# Minibinder substitutions against a periplasmic protein of Neisseria weaveri

Target, a Neisseria weaveri periplasmic protein or one domain of it: MNKTLLLLLAALSAPAFAHSDARLNALEARIDYLEKRIALLEQNQNRHQNIIIEHRSPSNRVYICKLSVFGKDYEASDKNEGLARLAVKKACRKTNDGIFCQEHDIRCKKFD

Starting binder, 71 residues: SPDGEPITPREFRERTRELERVMLRSGKLSDREIERILRSLDEIQDTAVRKGEITRRQARETFDRLKRRFA

Structure prediction before any mutation:
């Protein structure tokens, strides 16, 4: 006795709208991630400032950075050397081609 | 001293040409980058140099710094 059993394959198809919804959900997830990262950077910036204040010795340490371009002097000071260098670079680039305003040409000295 | 005197436009142009040769020989810059730098130097020549605002020492210090970068 031979019985032929026809196997019915149920095809599960995703609706065409799933591609648009998935892309929108992915974009929203990226936005949420970026917002969270900005908030963490702001917290780290505030925590970094607080840590510096709490652990800082009573010294008046400062960095003074300078760059001269054709006799014009660009100078900035900051407790952070990197920020002082950046300020000099930005001031130089306001009036000069970037080739004259290279970070490795900026000279900094610590003053206590 | 002679180094404290204003650099003349002719002297400044001569240093600019020397720098151009150094930049070309180095191969480190595109033609567009070299042209941009030369235009910036021409502007300085036509303004500050013509007004006598740059000494020979000040010009040498900046030109030598740039030449060392491309040596």

The site comprises target Phe70, in a loop between strands, and nearby helical Ile99 and Phe100, flanked by Asp97, Gln102 and Asp105. The binder meets it mainly through helices 2 and 3. All structures and binding outcomes here come from computation, not measurement.

Each mutant is built from, and compared with, the baseline, the best design so far. Residues belong to the binder unless assigned to the target; both chains have a Phe70.

## Mutant 1

With leucine in place of Ile37 and Ile54, methionine in place of Phe63 and alanine in place of Arg69, the binder is predicted to associate far less readily than the baseline. Leu37 adds target Phe100 to its Ile99 contact, and positions 54 and 63 still meet target Phe70. Ala69 loses arginine's packing on target Ile99 and Gln102 and its hydrogen bond to the latter. That loss may contribute, as may altered hydrophobic fit. The starting design remains the baseline.

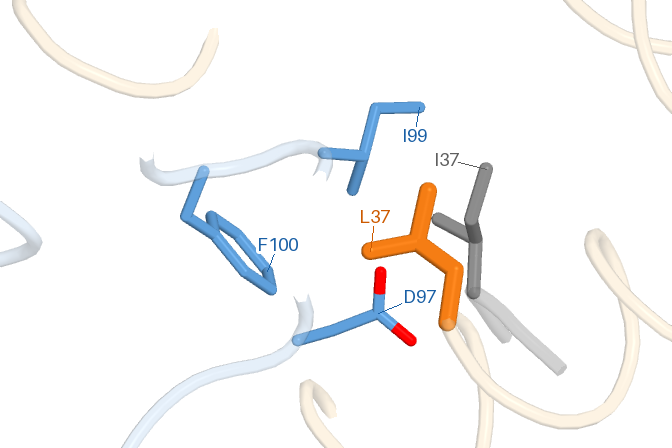
Leucine in place of Ile37 near target Asp97, Ile99 and Phe100, with the old side chain gray, the new one orange and target residues blue. Each close-up shows one of several predicted models, with close polar atoms joined by dashes; the discussion ignores those that don't recur across predictions.

## Mutant 2

Leucine in place of Ile37, phenylalanine in place of Arg65, valine in place of Leu66 and isoleucine in place of Phe70 are likely a major setback for binding. No reliable pose emerges. In the baseline, Arg65 forms a salt bridge with target Asp105 and a hydrogen bond to the target Ser68 backbone; phenylalanine's ring can make neither.

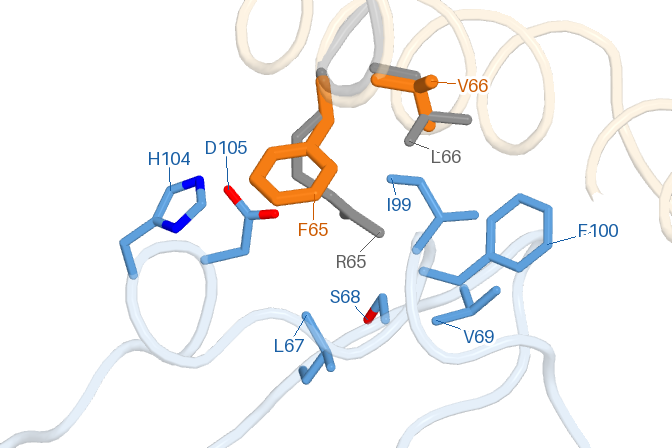
Phe65 and Val66, overlaid on the baseline pose, near target Ser68, Phe100 and Asp105.

## Mutant 3

With methionine in place of Ser40, isoleucine in place of Thr62 and tyrosine in place of Arg65, predicted affinity declines steeply. The binder's placement is uncertain. Thr62 normally packs on target Phe70 and hydrogen-bonds to its backbone. Isoleucine keeps the branching but lacks the hydroxyl, while Tyr65 removes the charge facing target Asp105.

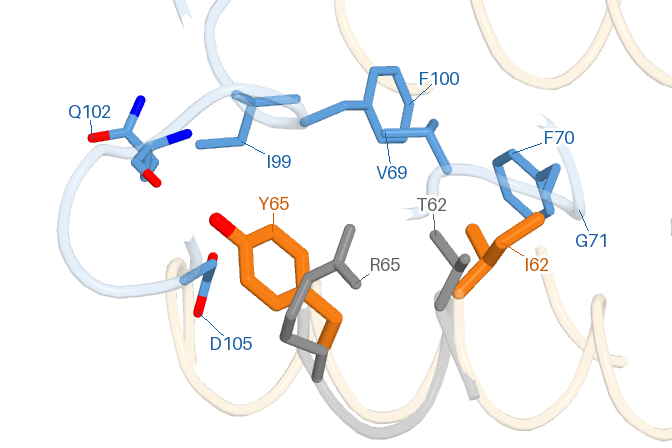
Tyr65 and Ile62, overlaid on the baseline pose, near target Phe70 and Asp105.

## Mutant 4

As long as it carries serine in place of Arg36, threonine in place of Ser40, leucine in place of Gln58 and tyrosine in place of Leu66, the binder is expected to fall far short of the baseline. The complex is not reliably modelled. Serine cannot replace Arg36's salt bridge to target Asp97, and tyrosine may be too bulky where Leu66 meets target Ile99 and Phe100.

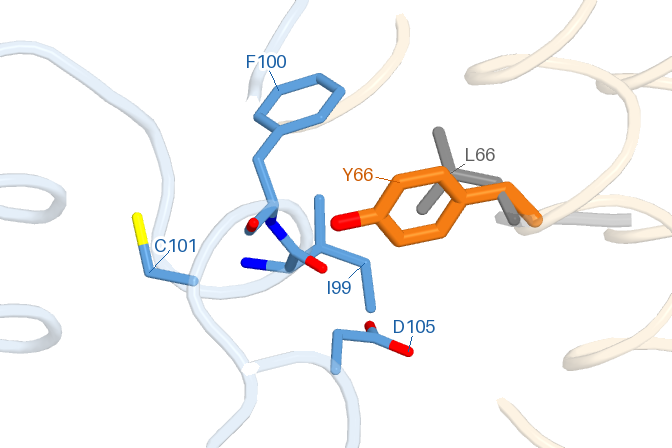
Tyr66, overlaid on the baseline pose, near target Ile99 and Phe100.

## Mutant 5

For phenylalanine in place of Leu41, valine in place of Ile44, methionine in place of Phe63 and tyrosine in place of Arg65, the computed change in binding is a large decrease. No dependable arrangement is found. The first three substitutions reshape the pocket around target Phe70, and the fourth removes the charged partner of target Asp105; their effects cannot be separated.

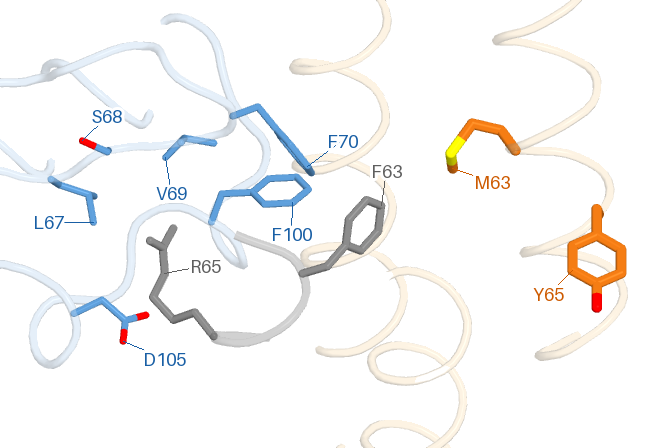
Tyr65 and Met63, overlaid on the baseline pose, near target Phe70 and Asp105.

## Mutant 6

With phenylalanine in place of Ile37, methionine in place of Thr62, threonine in place of Phe63 and asparagine in place of Arg65, the design is predicted to be a far inferior binder. Its docking is unresolved. Met62 has no hydroxyl for the target Phe70 backbone, Thr63 offers that residue's ring less surface, and Asn65 is short and neutral.

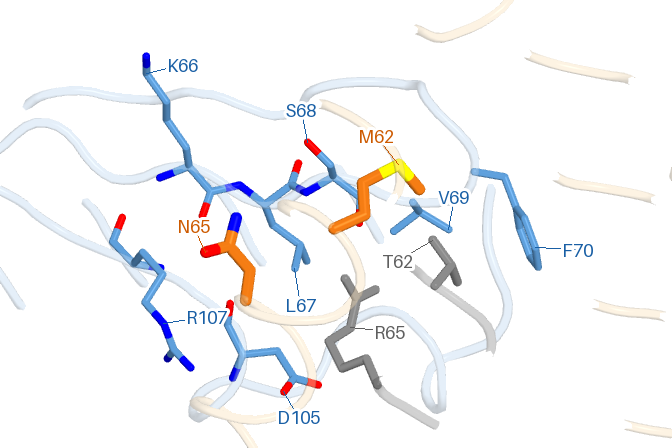
Met62 and Asn65, overlaid on the baseline pose, near target Ser68, Phe70 and Asp105.

## Mutant 7

Isoleucine in place of Phe12, alanine in place of Phe63 and arginine in place of Leu66 give a mutant predicted to associate much less readily, without a trustworthy pose. Two aromatic neighbors of target Phe70 disappear, and a charge arrives opposite target Ile99 and Phe100. Both changes plausibly undermine hydrophobic packing.

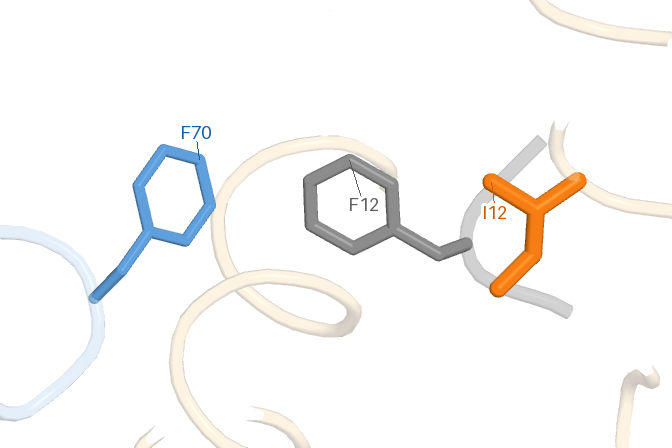
Ile12, overlaid on the baseline pose, near target Phe70.

## Mutant 8

Valine in place of Phe12, tyrosine in place of Ile37, arginine in place of Ala59 and histidine in place of Arg69 are likely a severe setback for binding. The interface cannot be placed with confidence. Valine may leave a gap beside target Phe70, while Arg59 could crowd that ring and Tyr37 could crowd target Ile99.

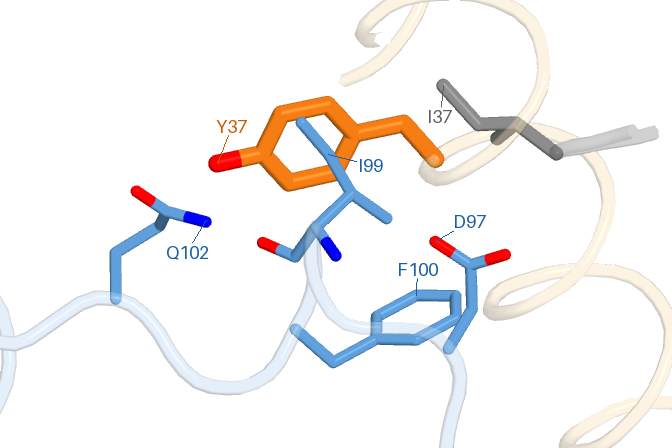
Tyr37, overlaid on the baseline pose, near target Asp97, Ile99 and Phe100.

## Mutant 9

With arginine in place of Asp31, lysine in place of Glu33 and serine in place of Arg69, predicted affinity improves over the baseline. Ser69 gives up arginine's packing but still hydrogen-bonds to target Gln102. Arg65 gains a hydrogen bond to the target Phe100 backbone, while Arg36 stops packing on target Asp97. Positions 31 and 33 make no lasting contact, though their charge reversals may suit the site's aspartates. All three substitutions enter the baseline.

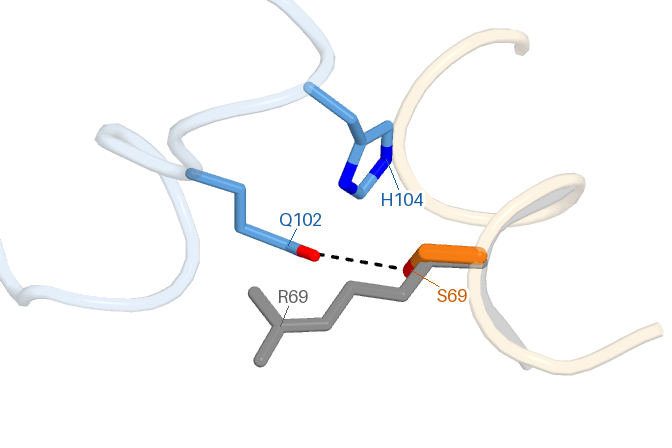
Serine in place of Arg69 near target Gln102 and His104, with the previous binder overlaid on the new pose.

## Mutant 10

As long as it includes aspartate in place of Gly4, glutamate in place of Arg10 and alanine in place of Arg32, the binder is expected to underperform the baseline. None of these positions steadily touches the target before or after, so contacts do not explain the result. The more negative charge is one possible cause.

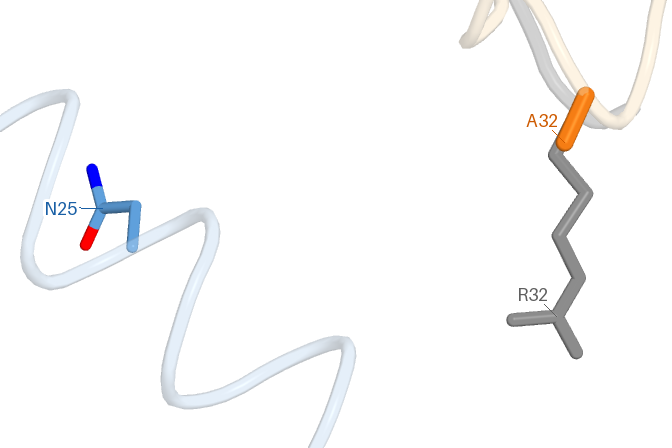
Alanine in place of Arg32, shown with target Asn25.

## Mutant 11

For arginine in place of Thr62, proline in place of Phe63 and glutamine in place of Leu66, computed binding decreases sharply. No convincing complex forms in the model. Proline probably disrupts helix 3 beside target Phe70, arginine is far longer than the threonine there, and glutamine sets a polar group against target Ile99 and Phe100.

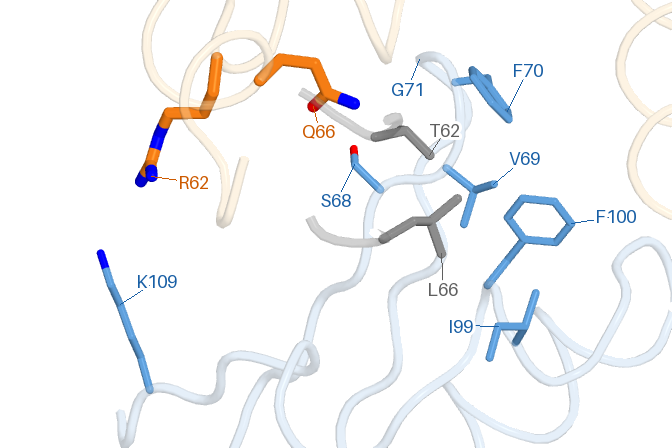
Arg62 and Gln66, overlaid on the baseline pose, near target Phe70, Ile99 and Phe100.

## Mutant 12

With histidine in place of Ser30, phenylalanine in place of Gln58, glutamine in place of Thr62 and methionine in place of Ser69, the design is predicted to be a much poorer binder. Its position is ill defined. Phe58 adds bulk against target Gly71, Gln62 may be too long for threonine's backbone hydrogen bond, and Met69 lacks the hydroxyl that meets target Gln102.

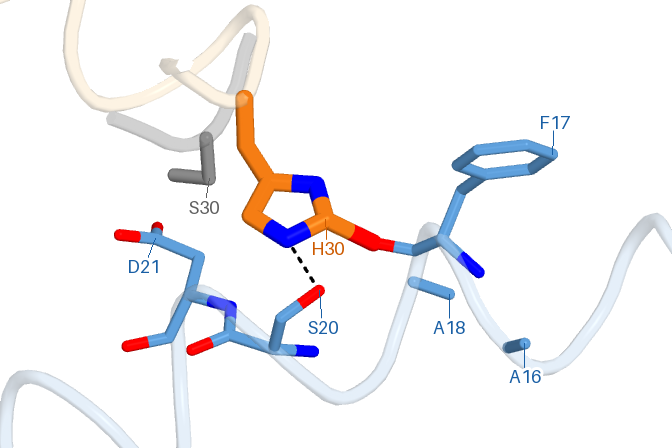
Histidine in place of Ser30, shown with target Phe17, Ser20 and Asp21.

## Mutant 13

Given isoleucine in place of Ser40, tryptophan in place of Ile54 and methionine in place of Phe70, the binder is predicted to associate far less readily. No pose is well supported. Ser40 only grazes target Asp97 and Phe100, and Ile54 abuts target Phe70, so larger residues may not fit. Met70 also removes a ring that rests on target Ile99.

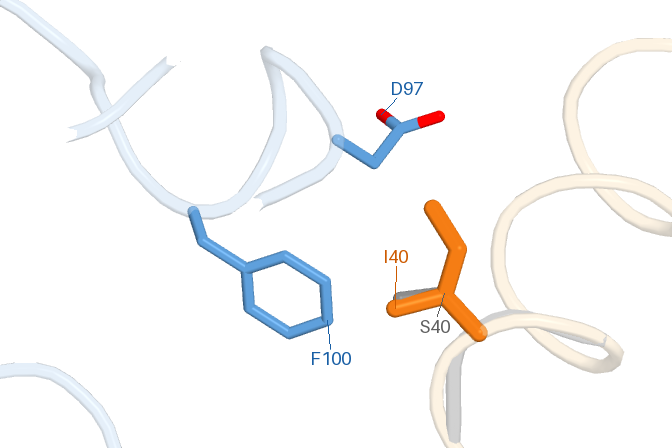
Ile40, overlaid on the baseline pose, near target Asp97 and Phe100.

## Mutant 14

Aspartate in place of Ser1, glutamate in place of Lys33, asparagine in place of Thr62 and arginine in place of Ser69 are likely a setback for binding. Asn62 keeps the hydrogen bond to the target Phe70 backbone and packs on target Val69 and Phe70. Arg69 recovers its original contacts, and Arg32 gains a salt bridge with target Asp21. However, Arg65 loses its bond to the target Phe100 backbone, which, with the added acidity, may outweigh those gains.

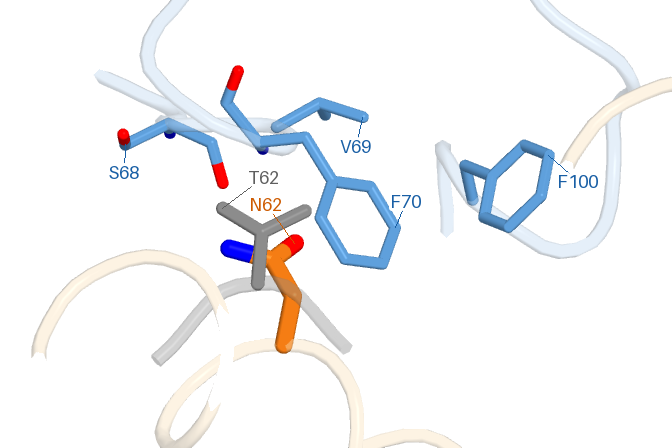
Asparagine in place of Thr62 near target Val69 and Phe70.

## Mutant 15

With aspartate in place of Glu18, glutamine in place of Lys33, glutamate in place of Gln58 and asparagine in place of Arg65, predicted affinity falls far below the baseline. The binder shifts, and Ser69 loses its bond to target Gln102. Asn65 still touches target Asp105 but makes neither the salt bridge nor the backbone bonds to target Ser68 and Phe100, suggesting that arginine's reach and charge matter.

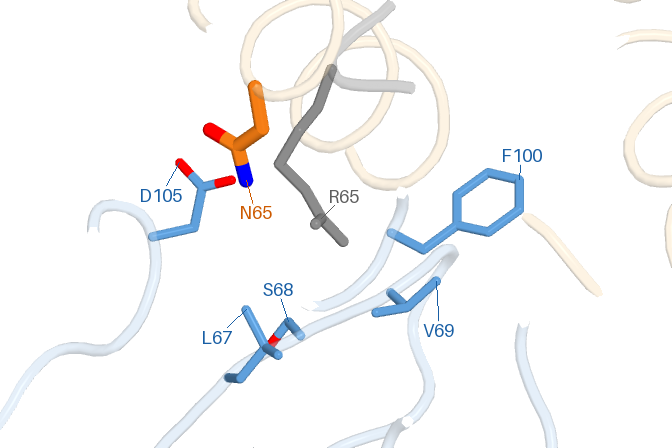
Asparagine in place of Arg65 near target Ser68, Phe100 and Asp105.

## Mutant 16

As long as it carries glycine in place of Arg15, phenylalanine in place of Leu19, threonine in place of Ile44 and arginine in place of Ala48, the binder is expected to outbind the baseline. Arg48 reaches the target Phe70 backbone with a hydrogen bond that alanine's side chain cannot make. Thr44 leaves that residue's ring and brushes target Thr95 and Asn96. Positions 15 and 19 remain off the interface.

Lys33 takes over the salt bridge to target Asp97 from Arg36, Ser40 hydrogen-bonds to the target Asp97 backbone, and Ile37 gains target Phe100. These gains apparently outweigh Leu66's lost contact with target Ile99 and Ser69's lost bond to target Gln102. No single substitution can be credited, and all four enter the baseline.

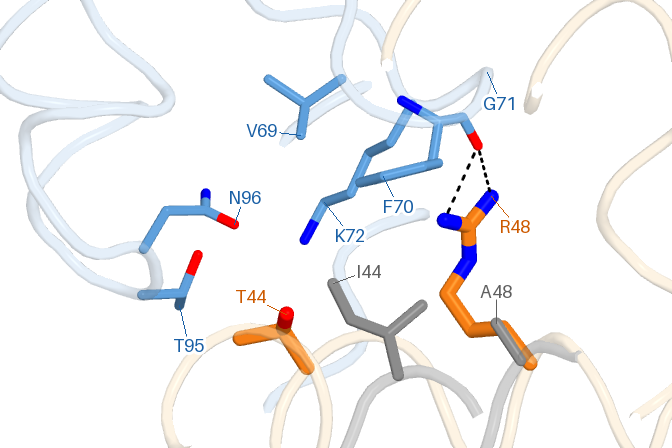
Arg48 and Thr44 near target Phe70, Thr95 and Asn96, with the previous binder overlaid on the new pose.

## Mutant 17

For tryptophan in place of Phe12, valine in place of Ile37, leucine in place of Ile54 and serine in place of Arg65, the computed change in binding is a decrease. The hydrophobic replacements keep their partners. Ser65 hydrogen-bonds to target His104 and Asp105 but forfeits the salt bridge and backbone bonds. Arg48 also approaches the like-charged target Lys72, a possible further cost.

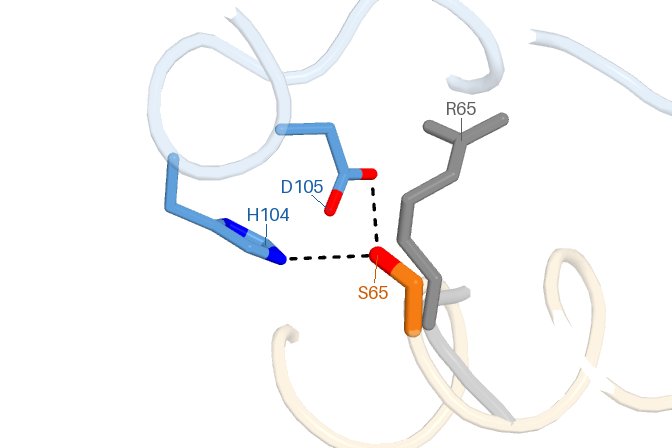
Serine in place of Arg65 near target His104 and Asp105, with the previous binder overlaid on the new pose.

## Mutant 18

With leucine in place of Ile37, methionine in place of Ser40 and tryptophan in place of Ala59, the design is predicted to be a far inferior binder. Packing spreads: Leu37 adds target Asp97, Met40 adds target Asn96 and Phe100, and Trp59 lies against target Phe70. Yet the hydrogen bond from position 40 to the target Asp97 backbone disappears, and Thr62 leaves target Val69. Added bulk apparently cannot replace a close fit.

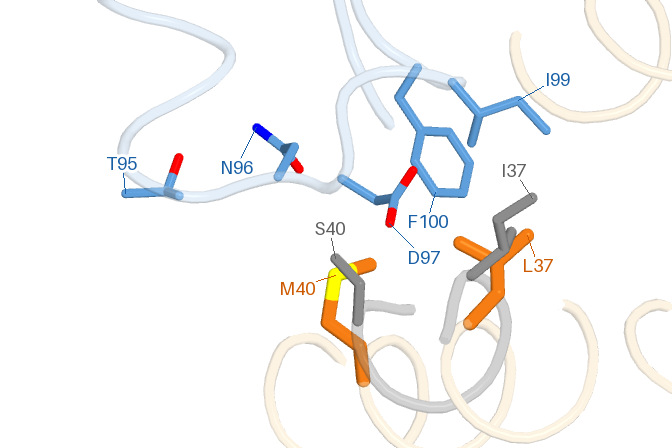
Leu37 and Met40 near target Asn96, Asp97, Ile99 and Phe100.

## Mutant 19

Tyrosine in place of Phe12, threonine in place of Arg65 and isoleucine in place of both Leu66 and Phe70 give a mutant predicted to associate much less readily. Its binding mode is uncertain. Threonine lacks the charge to pair with target Asp105, and the isoleucines may fit target Phe100 and Ile99 poorly.

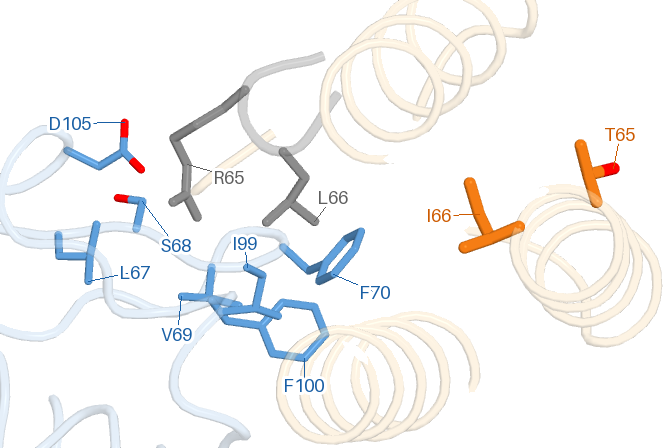
Thr65 and Ile66, overlaid on the baseline pose, near target Ser68, Phe100 and Asp105.

## Final design

Mutant 16 is the best overall, with a confidently modelled interface and far better predicted binding than the start. It carries Gly15, Phe19, Arg31, Lys33, Thr44, Arg48 and Ser69.

Final sequence: SPDGEPITPREFREGTREFERVMLRSGKLSRRKIERILRSLDETQDTRVRKGEITRRQARETFDRLKRSFA

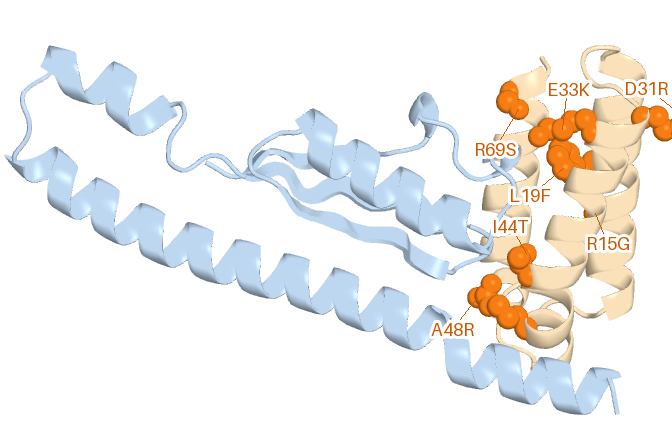
The final complex, with the target pale blue, the binder pale orange and side chains that differ from the start as orange spheres.

## What the target wants

The predictions favor a close-fitting hydrophobic pocket for target Phe70, built from binder Phe12, Leu41, Ile54 and Phe63, with Gln45 and Thr62 alongside. Binder Ile37, Leu41, Leu66 and Phe70 cover target Ile99 and Phe100.

Around this core, they favor polar side chains of the right length. Small hydroxyl residues, Ser40 and Thr62, bond to the backbones of target Asp97 and Phe70, and the long Arg48 also reaches the latter. Lys33 pairs with target Asp97, while Arg65 pairs with target Asp105 and bonds to the backbones of target Ser68 and Phe100. Position 69 needs no large side chain.

The predictions disfavor mutants that replace Arg65 or Leu66, enlarge positions 40, 59 or 62, reshape the pocket's aromatic residues or add negative charge. Because substitutions always come in groups, these are trends rather than isolated effects.